Interviewer: What is the target, and where does the binder sit?

Designer: It is a Fis family transcriptional regulator from Actinomycetota, possibly a single domain. The site spans several strands and nearby loops, facing the third and fourth helices of a 93-residue minibinder. All structures and binding effects here are computed, not measured.

Interviewer: The target sequence is: MPERDPLVELLDEGRAGAGRVARARERALRQAAEEEASLAGTLVDLAERGSRVVVRTETGRAHAGVVEGVGGDYCVVRSDTGVAAHLRLAAVTTVRPSPGERHAPASGDRVAAADTLLVEALGRVAHQRPDVALVTRGGDVVVGTLRAVGADVVTVWPGPGPGTEGPCYVAADAITEALIEP

The starting binder is: PSEKRKIAIKAIREGIEQLEKFLKGEVSKKSAQDAVGEAVRKVYAVGERELSNIAHQLDVYNTNVFNSDDPEYANFIAKSMIRYLEKLLSKLQ

The two are predicted to dock like this:
């Protein structure tokens, strides 16, 4: 067998060593990012990728769409029909990519894009009197028109129907999910 | 339109009809849910990614949200599911 050029052998060993070091460093960086991950940071990364997701909450409900934004205590998942699901982060149990999405791990060490709170977000849209469905952590469901949002109370006018009697006052911090029609 | 698209269009229209009947109290939630599920399956069979993405979101509502015991919430979700079916219909026609 012909002898290999000693210089070629040295360069091959250096390339193999450099490759091992690069892969080890990449693994260490991924591990560090995963150890610093937060739910909010993971959702920010998914939003920046434009990934379609399914988000489940404590009541077992699921919301599919694209993460439109992440606030201080909530996120928004917007569906293809334009329905915006405002989900309290503390009530989110799982986030999964929708079928057919790329499965590269999300970097969870991102900082939330905004400081806005759920109560403030609802206040901004209340002037439009949108149709809403609210779910509280106690299991109550309130469906109607979003009438007003105060400092810590949300006022919903239920639609016409059996048992409709007037406004419902919902404690803002009890709301886990708010579906808002565009 | 292809044969699969025609089949999907028919199933979507049946899904809309069943949801509208459900909103009127004329059919059960299960009957409406079954019709929507059939529409989802027929749309998947068309095999177009954009349509399948919309159908997946509809399927999530149909399987995980529409089964609410609260009748006003079920009505809210039924109206949302009709919007998904109408969007699919518009894209298929």
């Amino acid at each position: 067998m012909p002898e290999r050029d000693p210089l070629v052998e040295l360069l091959d060993e250096g390339r193999a060593g450099a490759g091992r070091v690069a892969r080890a460093r990449e693994r260490a960086l991924r591990q560090a990012a995963e150890e610093e991950a937060s739910l909010a940071g993971t959702l920010v990364d998914l939003a920046e990728r434009g990934s379609r997701v399914v988000v489940r909450t404590e009541t077992g409900r699921a919301h599919a769409g694209v993460v439109e934004g992440v606030g201080g205590d909530y996120c928004v998942v917007r569906s293809d029909t334009g329905v915006a699901a405002h989900l309290r982060l503390a009530a989110v149990t799982t986030v999964r990519p929708s079928p057919g999405e790329r499965h590269a791990p999300a970097s969870g060490d991102r900082v939330a894009a905004a400081d806005t709170l759920l109560v403030e977000a609802l206040g901004r849209v209340a002037h439009q009197r949108p149709d809403v469905a609210l779910v509280t952590r106690g299991g109550d469901v309130v469906v109607g028109t979003l009438r007003a949002v105060g400092a810590d109370v949300v006022t919903v006018w239920p639609g016409p129907g059996p048992g409709t009697e007037g406004p419902c006052y919902v404690a803002a911090d009890a709301i886990t999910e708010a579906l808002i029609e565009p | 339109p292809s044969e699969k698209r025609k089949i999907a269009i028919k199933a979507i229209r049946e899904g809309i009809e069943q949801l509208e009947k459900f909103l009127k109290g004329e059919v059960s939630k299960k009957s409406a849910q079954d019709a929507v599920g059939e529409a989802v399956r027929k749309v998947y069979a068309v095999g177009e990614r954009e349509l399948s993405n919309i159908a997946h979101q509809l399927d999530v509502y149909n399987t995980n949200v529409f089964n609410s015991d609260d009748p006003e919430y079920a009505n809210f979700i039924a109206k949302s599911m009709i919007r998904y079916l109408e969007k699919l219909l518009s894209k298929l026609q």

What's the predicted outcome of the binder edit N53W?

Designer: No meaningful shift. On helix 3, tryptophan trades a hydrogen bond to target R52 for broader packing that reaches target A64, G65 and S98. These may cancel out, and the starting design remains the current lead.

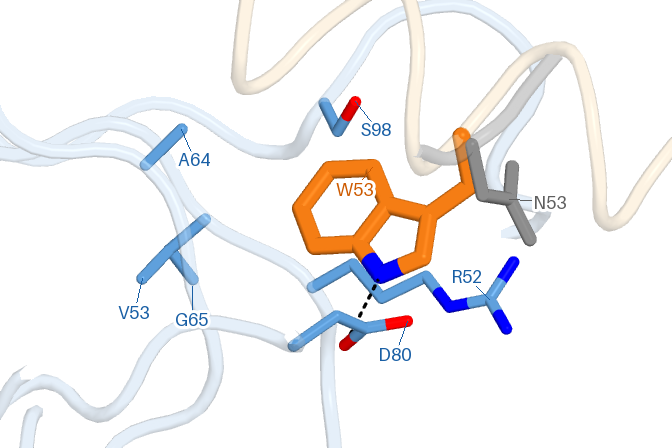
N53W near target R52, A64, G65 and S98, with the old side chain gray, the new one orange and target residues blue. The close-ups each come from a single predicted structure, whose polar contacts are dashed; the text goes by what most predictions agree on, which may be fewer bonds.

Interviewer: Would it bind better or worse after K87L?

Designer: Better, by prediction, so the edit stays. This helix 4 position loses its hydrogen bond to the backbone of target D80 but still rests against that residue. Leucine may supply the packing with a less flexible side chain.

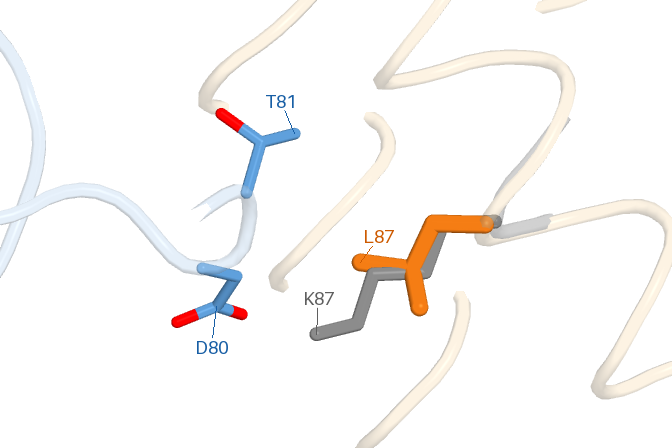
K87L beside target D80 and T81.

Interviewer: If Y61D and E72A were made, would binding suffer?

Designer: No, predicted binding improves, and both carry forward. On helix 3, Y61 only grazes the target, and aspartate makes no lasting contact. On helix 4, alanine keeps glutamate's contact with target V143, perhaps suiting that nonpolar neighbour better. Binder N64 also swaps a hydrogen bond to target R56 for one to the target's A62 backbone. Neither edit can take sole credit.

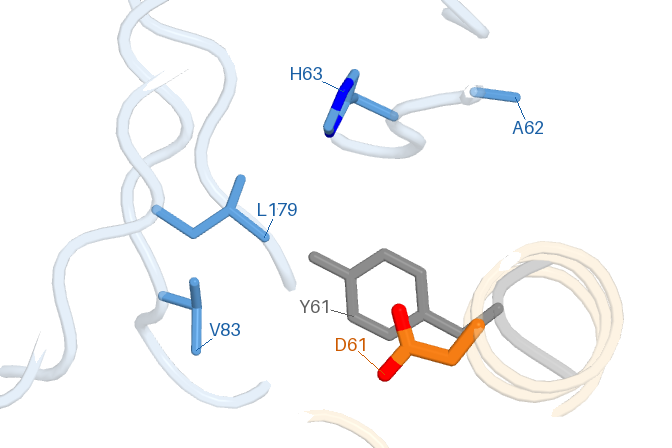
Y61D near target A62, H63, V83 and L179.

Interviewer: Does V65H with S80I reduce affinity?

Designer: No, computed affinity increases, and both join the current lead. Neither old residue holds a stable contact going into this round. Histidine, on helix 3, lies against target R61 and hydrogen-bonds to the target's A62 backbone, while isoleucine, on helix 4, meets the nonpolar target V83. Either or both could explain the gain.

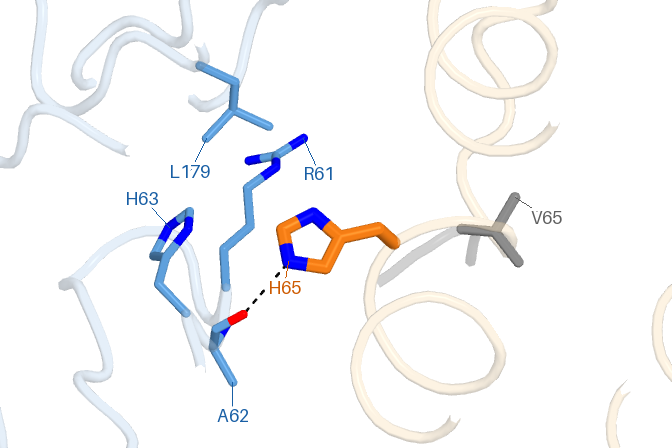
V65H beside target R61, A62 and H63.

Interviewer: What's the outcome of N64G with F76L?

Designer: A large predicted reduction. Glycine gives up hydrogen bonds to the target backbone at G60 and A62. On helix 4, F76 nestles among target D131, V132, A133, V143, L179 and E181, a patch that leucine merely skims. Both losses probably hurt.

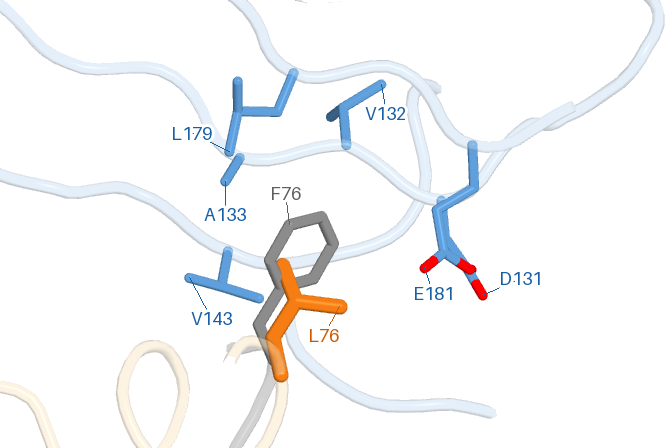
F76L near target A133, V143, L179 and E181.

Interviewer: Better or worse after D70I and F76K?

Designer: Far worse, the prediction says. Isoleucine brings a binder loop into closer contact with target V141, and lysine forms a salt bridge with target E181. But most of the aromatic ring's packing disappears, along with binder N64's hydrogen bonds, which likely outweighs those gains.

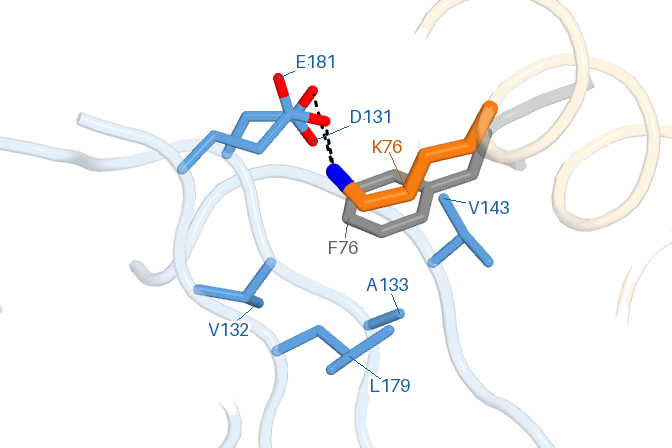
F76K near target A133, V143 and E181.

Interviewer: Would binding suffer with F76E and L87N?

Designer: Yes, predicted binding suffers badly. The variant cannot be placed reliably on the target, so its contacts are unknown. Plausibly, glutamate is a poor match for a partly nonpolar patch bordered by the acidic target D131 and E181, though L87N may contribute.

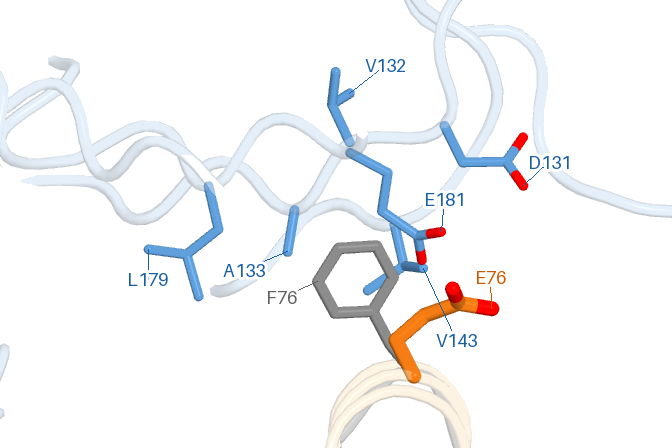
F76E laid onto the current lead's pose, near target D131, V143 and E181.

Interviewer: Does V60A with A72T lower affinity?

Designer: Yes, modelled affinity drops sharply. On helix 3, V60 sits against target A62 and A64, whereas alanine scarcely reaches the latter. Threonine still touches target V143, but binder N64 loses its hydrogen bonds to the target backbone, suggesting a wider disturbance.

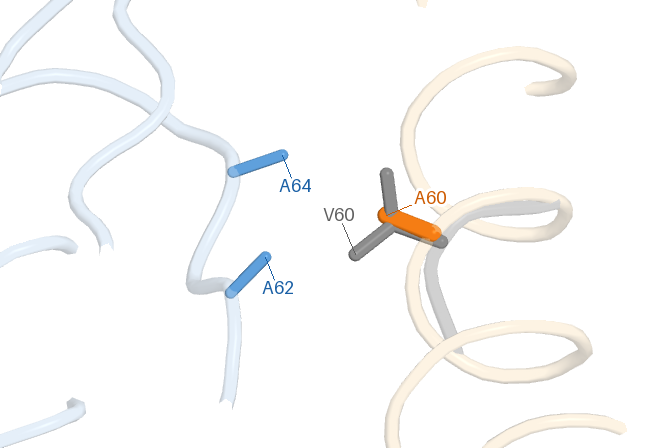
V60A opposite target A62 and A64.

Interviewer: What comes of V60G with I80K?

Designer: No meaningful predicted shift, so the current lead stands. Glycine loses valine's packing, while lysine keeps contact with target V83 and adds target T81. That may compensate, or V60 may be dispensable. Either way, lost valine packing is an uncertain explanation for the previous round.

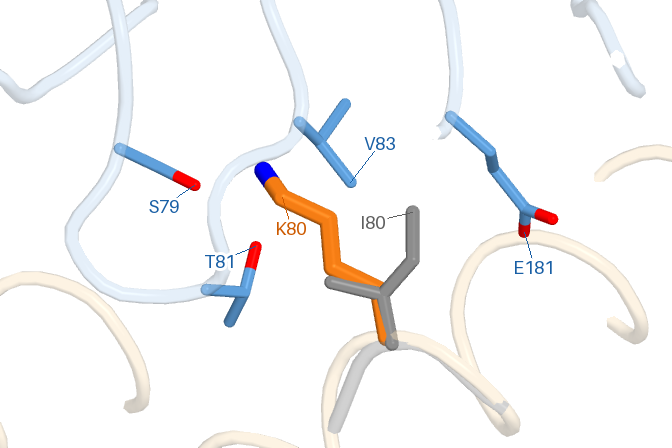
I80K beside target T81 and V83.

Interviewer: Would I54V with A72L bind better or worse?

Designer: Neither, it is expected to be similar, and the pair is not kept. Valine, on helix 3, preserves the contact with target D80, and leucine the one with target V143. Both positions seem to tolerate a change in nonpolar bulk.

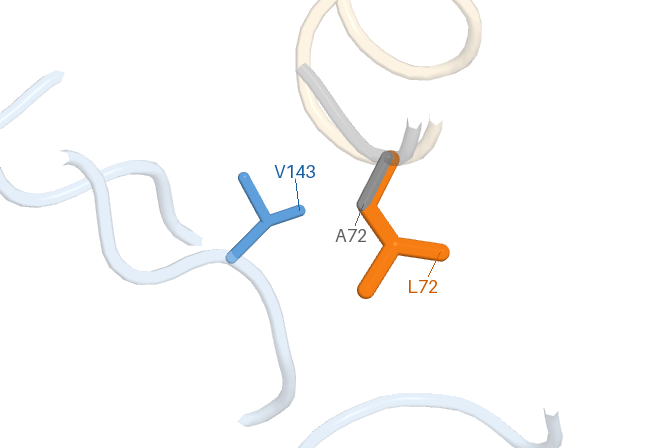
A72L beside target V143.

Interviewer: If Q57N and Y84L were made, would binding suffer?

Designer: Yes, the predicted loss is large. On helix 3, Q57 fits against target A64, S79 and D80, hydrogen-bonding to that aspartate's side chain and backbone. The shorter asparagine retains only the backbone bond. On helix 4, leucine still meets target T81 but lacks tyrosine's hydrogen bond to target S79. Reach and polar groups may both matter here.

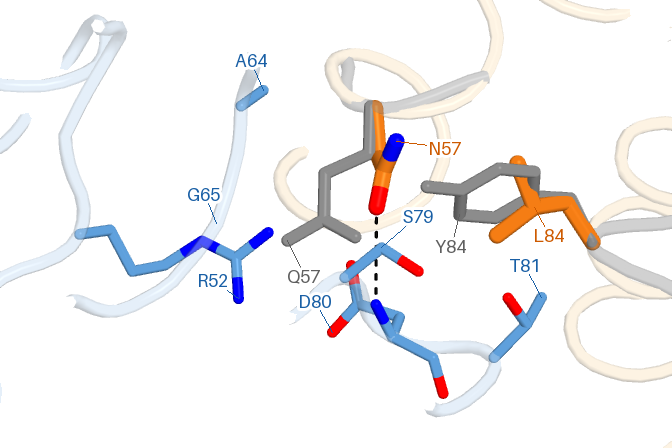
Q57N and Y84L near target A64, S79, D80 and T81.

Interviewer: Does N53D with Y84V reduce affinity?

Designer: Yes, computed affinity decreases. Aspartate gains a salt bridge to target R52, but valine cannot hydrogen-bond to target S79, and binder Q57 loses its packing against target D80. The new charge pair apparently cannot make up the difference.

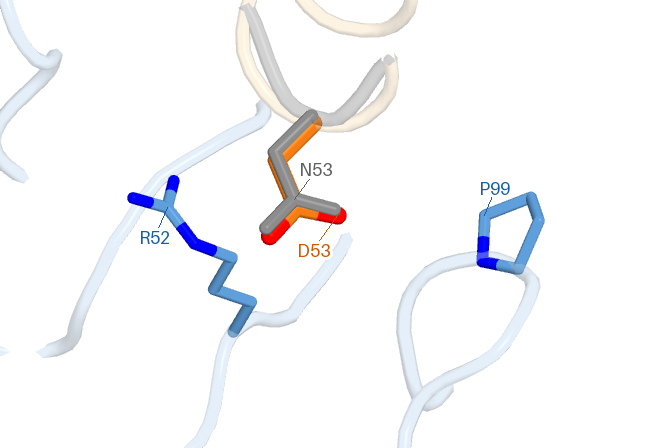
N53D near target R52 and P99.

Interviewer: What's the outcome of H65N with F76G?

Designer: A steep predicted reduction, with no dependable bound arrangement to inspect. Glycine removes F76's broadly packed ring and may loosen helix 4. Replacing histidine could also disturb the contacts with target R61 and A62.

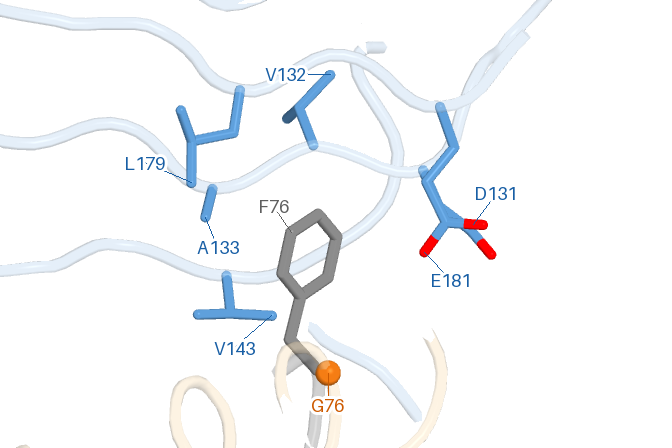
F76G laid onto the current lead's pose, near target A133, V143 and L179.

Interviewer: Better or worse with A72K and I77V?

Designer: Worse, by prediction. Lysine stays against target V143 and adds a salt bridge to target E165. However, valine loses isoleucine's faint contact with target L179, and binder N64 loses its hydrogen bond to target G60. These small changes don't clearly explain the decline.

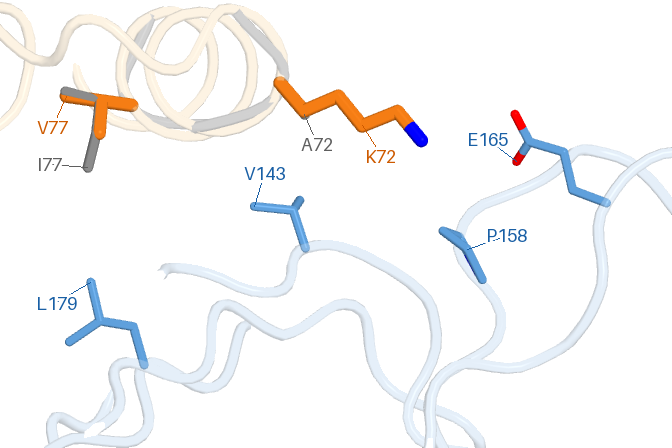
A72K and I77V near target V143, E165 and L179.

Interviewer: Would binding suffer from I54N?

Designer: Yes, it is predicted to weaken. Packing against target D80 gives way to a hydrogen bond, and binder Q57 loses touch with target S79. Since valine is tolerated here, nonpolar contact may be worth more than a bond that competes with water.

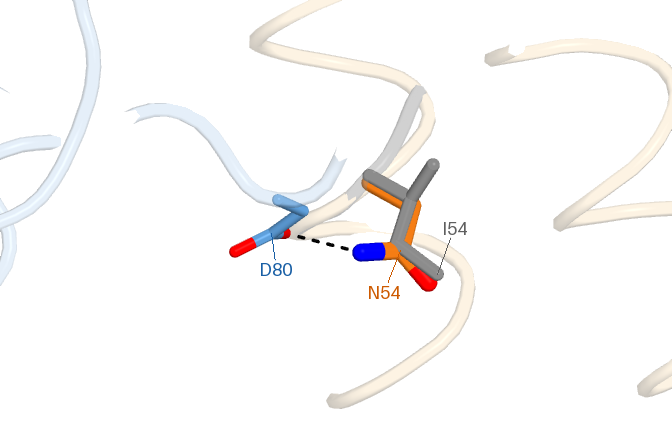
I54N beside target D80.

Interviewer: Does Q57D with Y84S lower affinity?

Designer: Yes, modelled affinity falls. Aspartate forms a salt bridge with target R52 but sits near target D80, which probably repels it. Serine loses the hydrogen bond to target S79 and hardly reaches target T81.

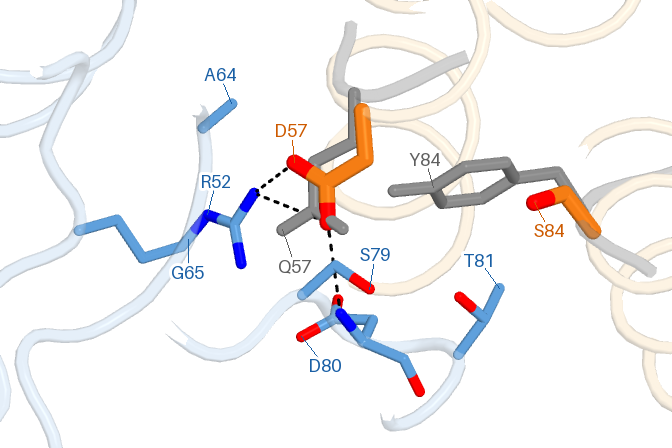
Q57D and Y84S near target R52, S79, D80 and T81.

Interviewer: What comes of N53S with N64S?

Designer: No meaningful predicted shift, so neither is kept. Binder S53 hydrogen-bonds to target R52. Binder S64 loses the bond to target G60 but retains the one to the target's A62 backbone, which glycine lacks and which may be enough.

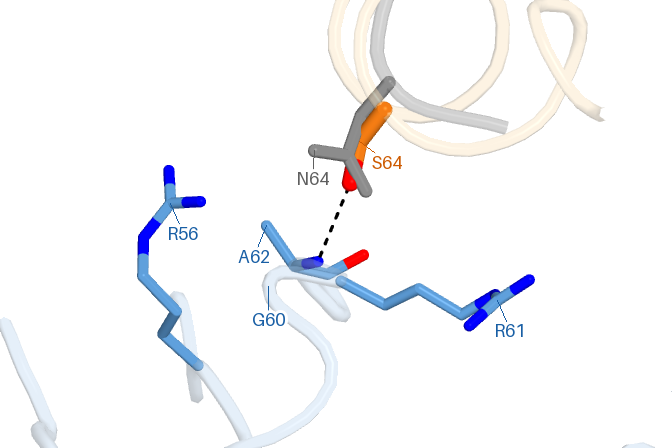
N64S near target G60, R61 and A62.

Interviewer: Which design ranks best overall?

Designer: The one carrying Y61D, V65H, E72A, S80I and K87L. It is predicted to bind far better than the start, with a confidently modelled interface.

Its sequence is: PSEKRKIAIKAIREGIEQLEKFLKGEVSKKSAQDAVGEAVRKVYAVGERELSNIAHQLDVDNTNHFNSDDPAYANFIAKIMIRYLELLLSKLQ

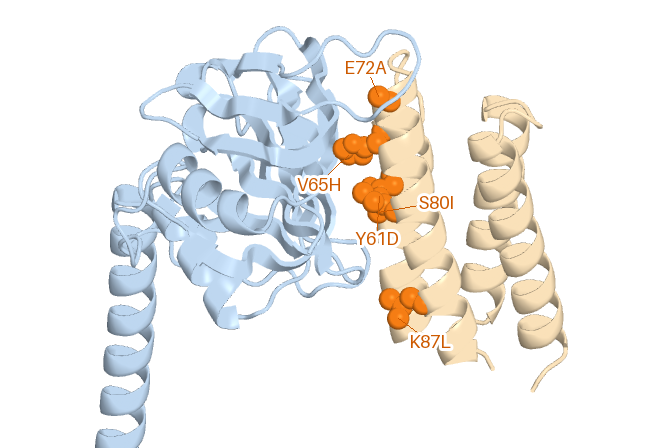
The final complex, with the target pale blue, the binder pale orange and side chains that differ from the start as orange spheres.

Interviewer: So what does this target want from a binder?

Designer: On binder helix 4, the predictions favor aromatic packing, with F76 and the unvaried Y73 covering target A133, V143 and L179. Every variant replacing F76 fares far worse, though each carries a second edit. They also favor nonpolar residues at binder positions 72 and 87, a side chain at 80 that reaches target V83, and Y84 bonding to target S79.

On binder helix 3, they favor nonpolar packing at 54 and a long, neutral hydrogen-bonding side chain at 57, both against target D80. Polar residues at binder positions 64 and 65 do well when they reach the target backbone around A62.

They argue against shrinking or charging binder F76, shortening Q57 and Y84, or putting asparagine at 54, and against counting on a new salt bridge to repay lost packing and hydrogen bonds.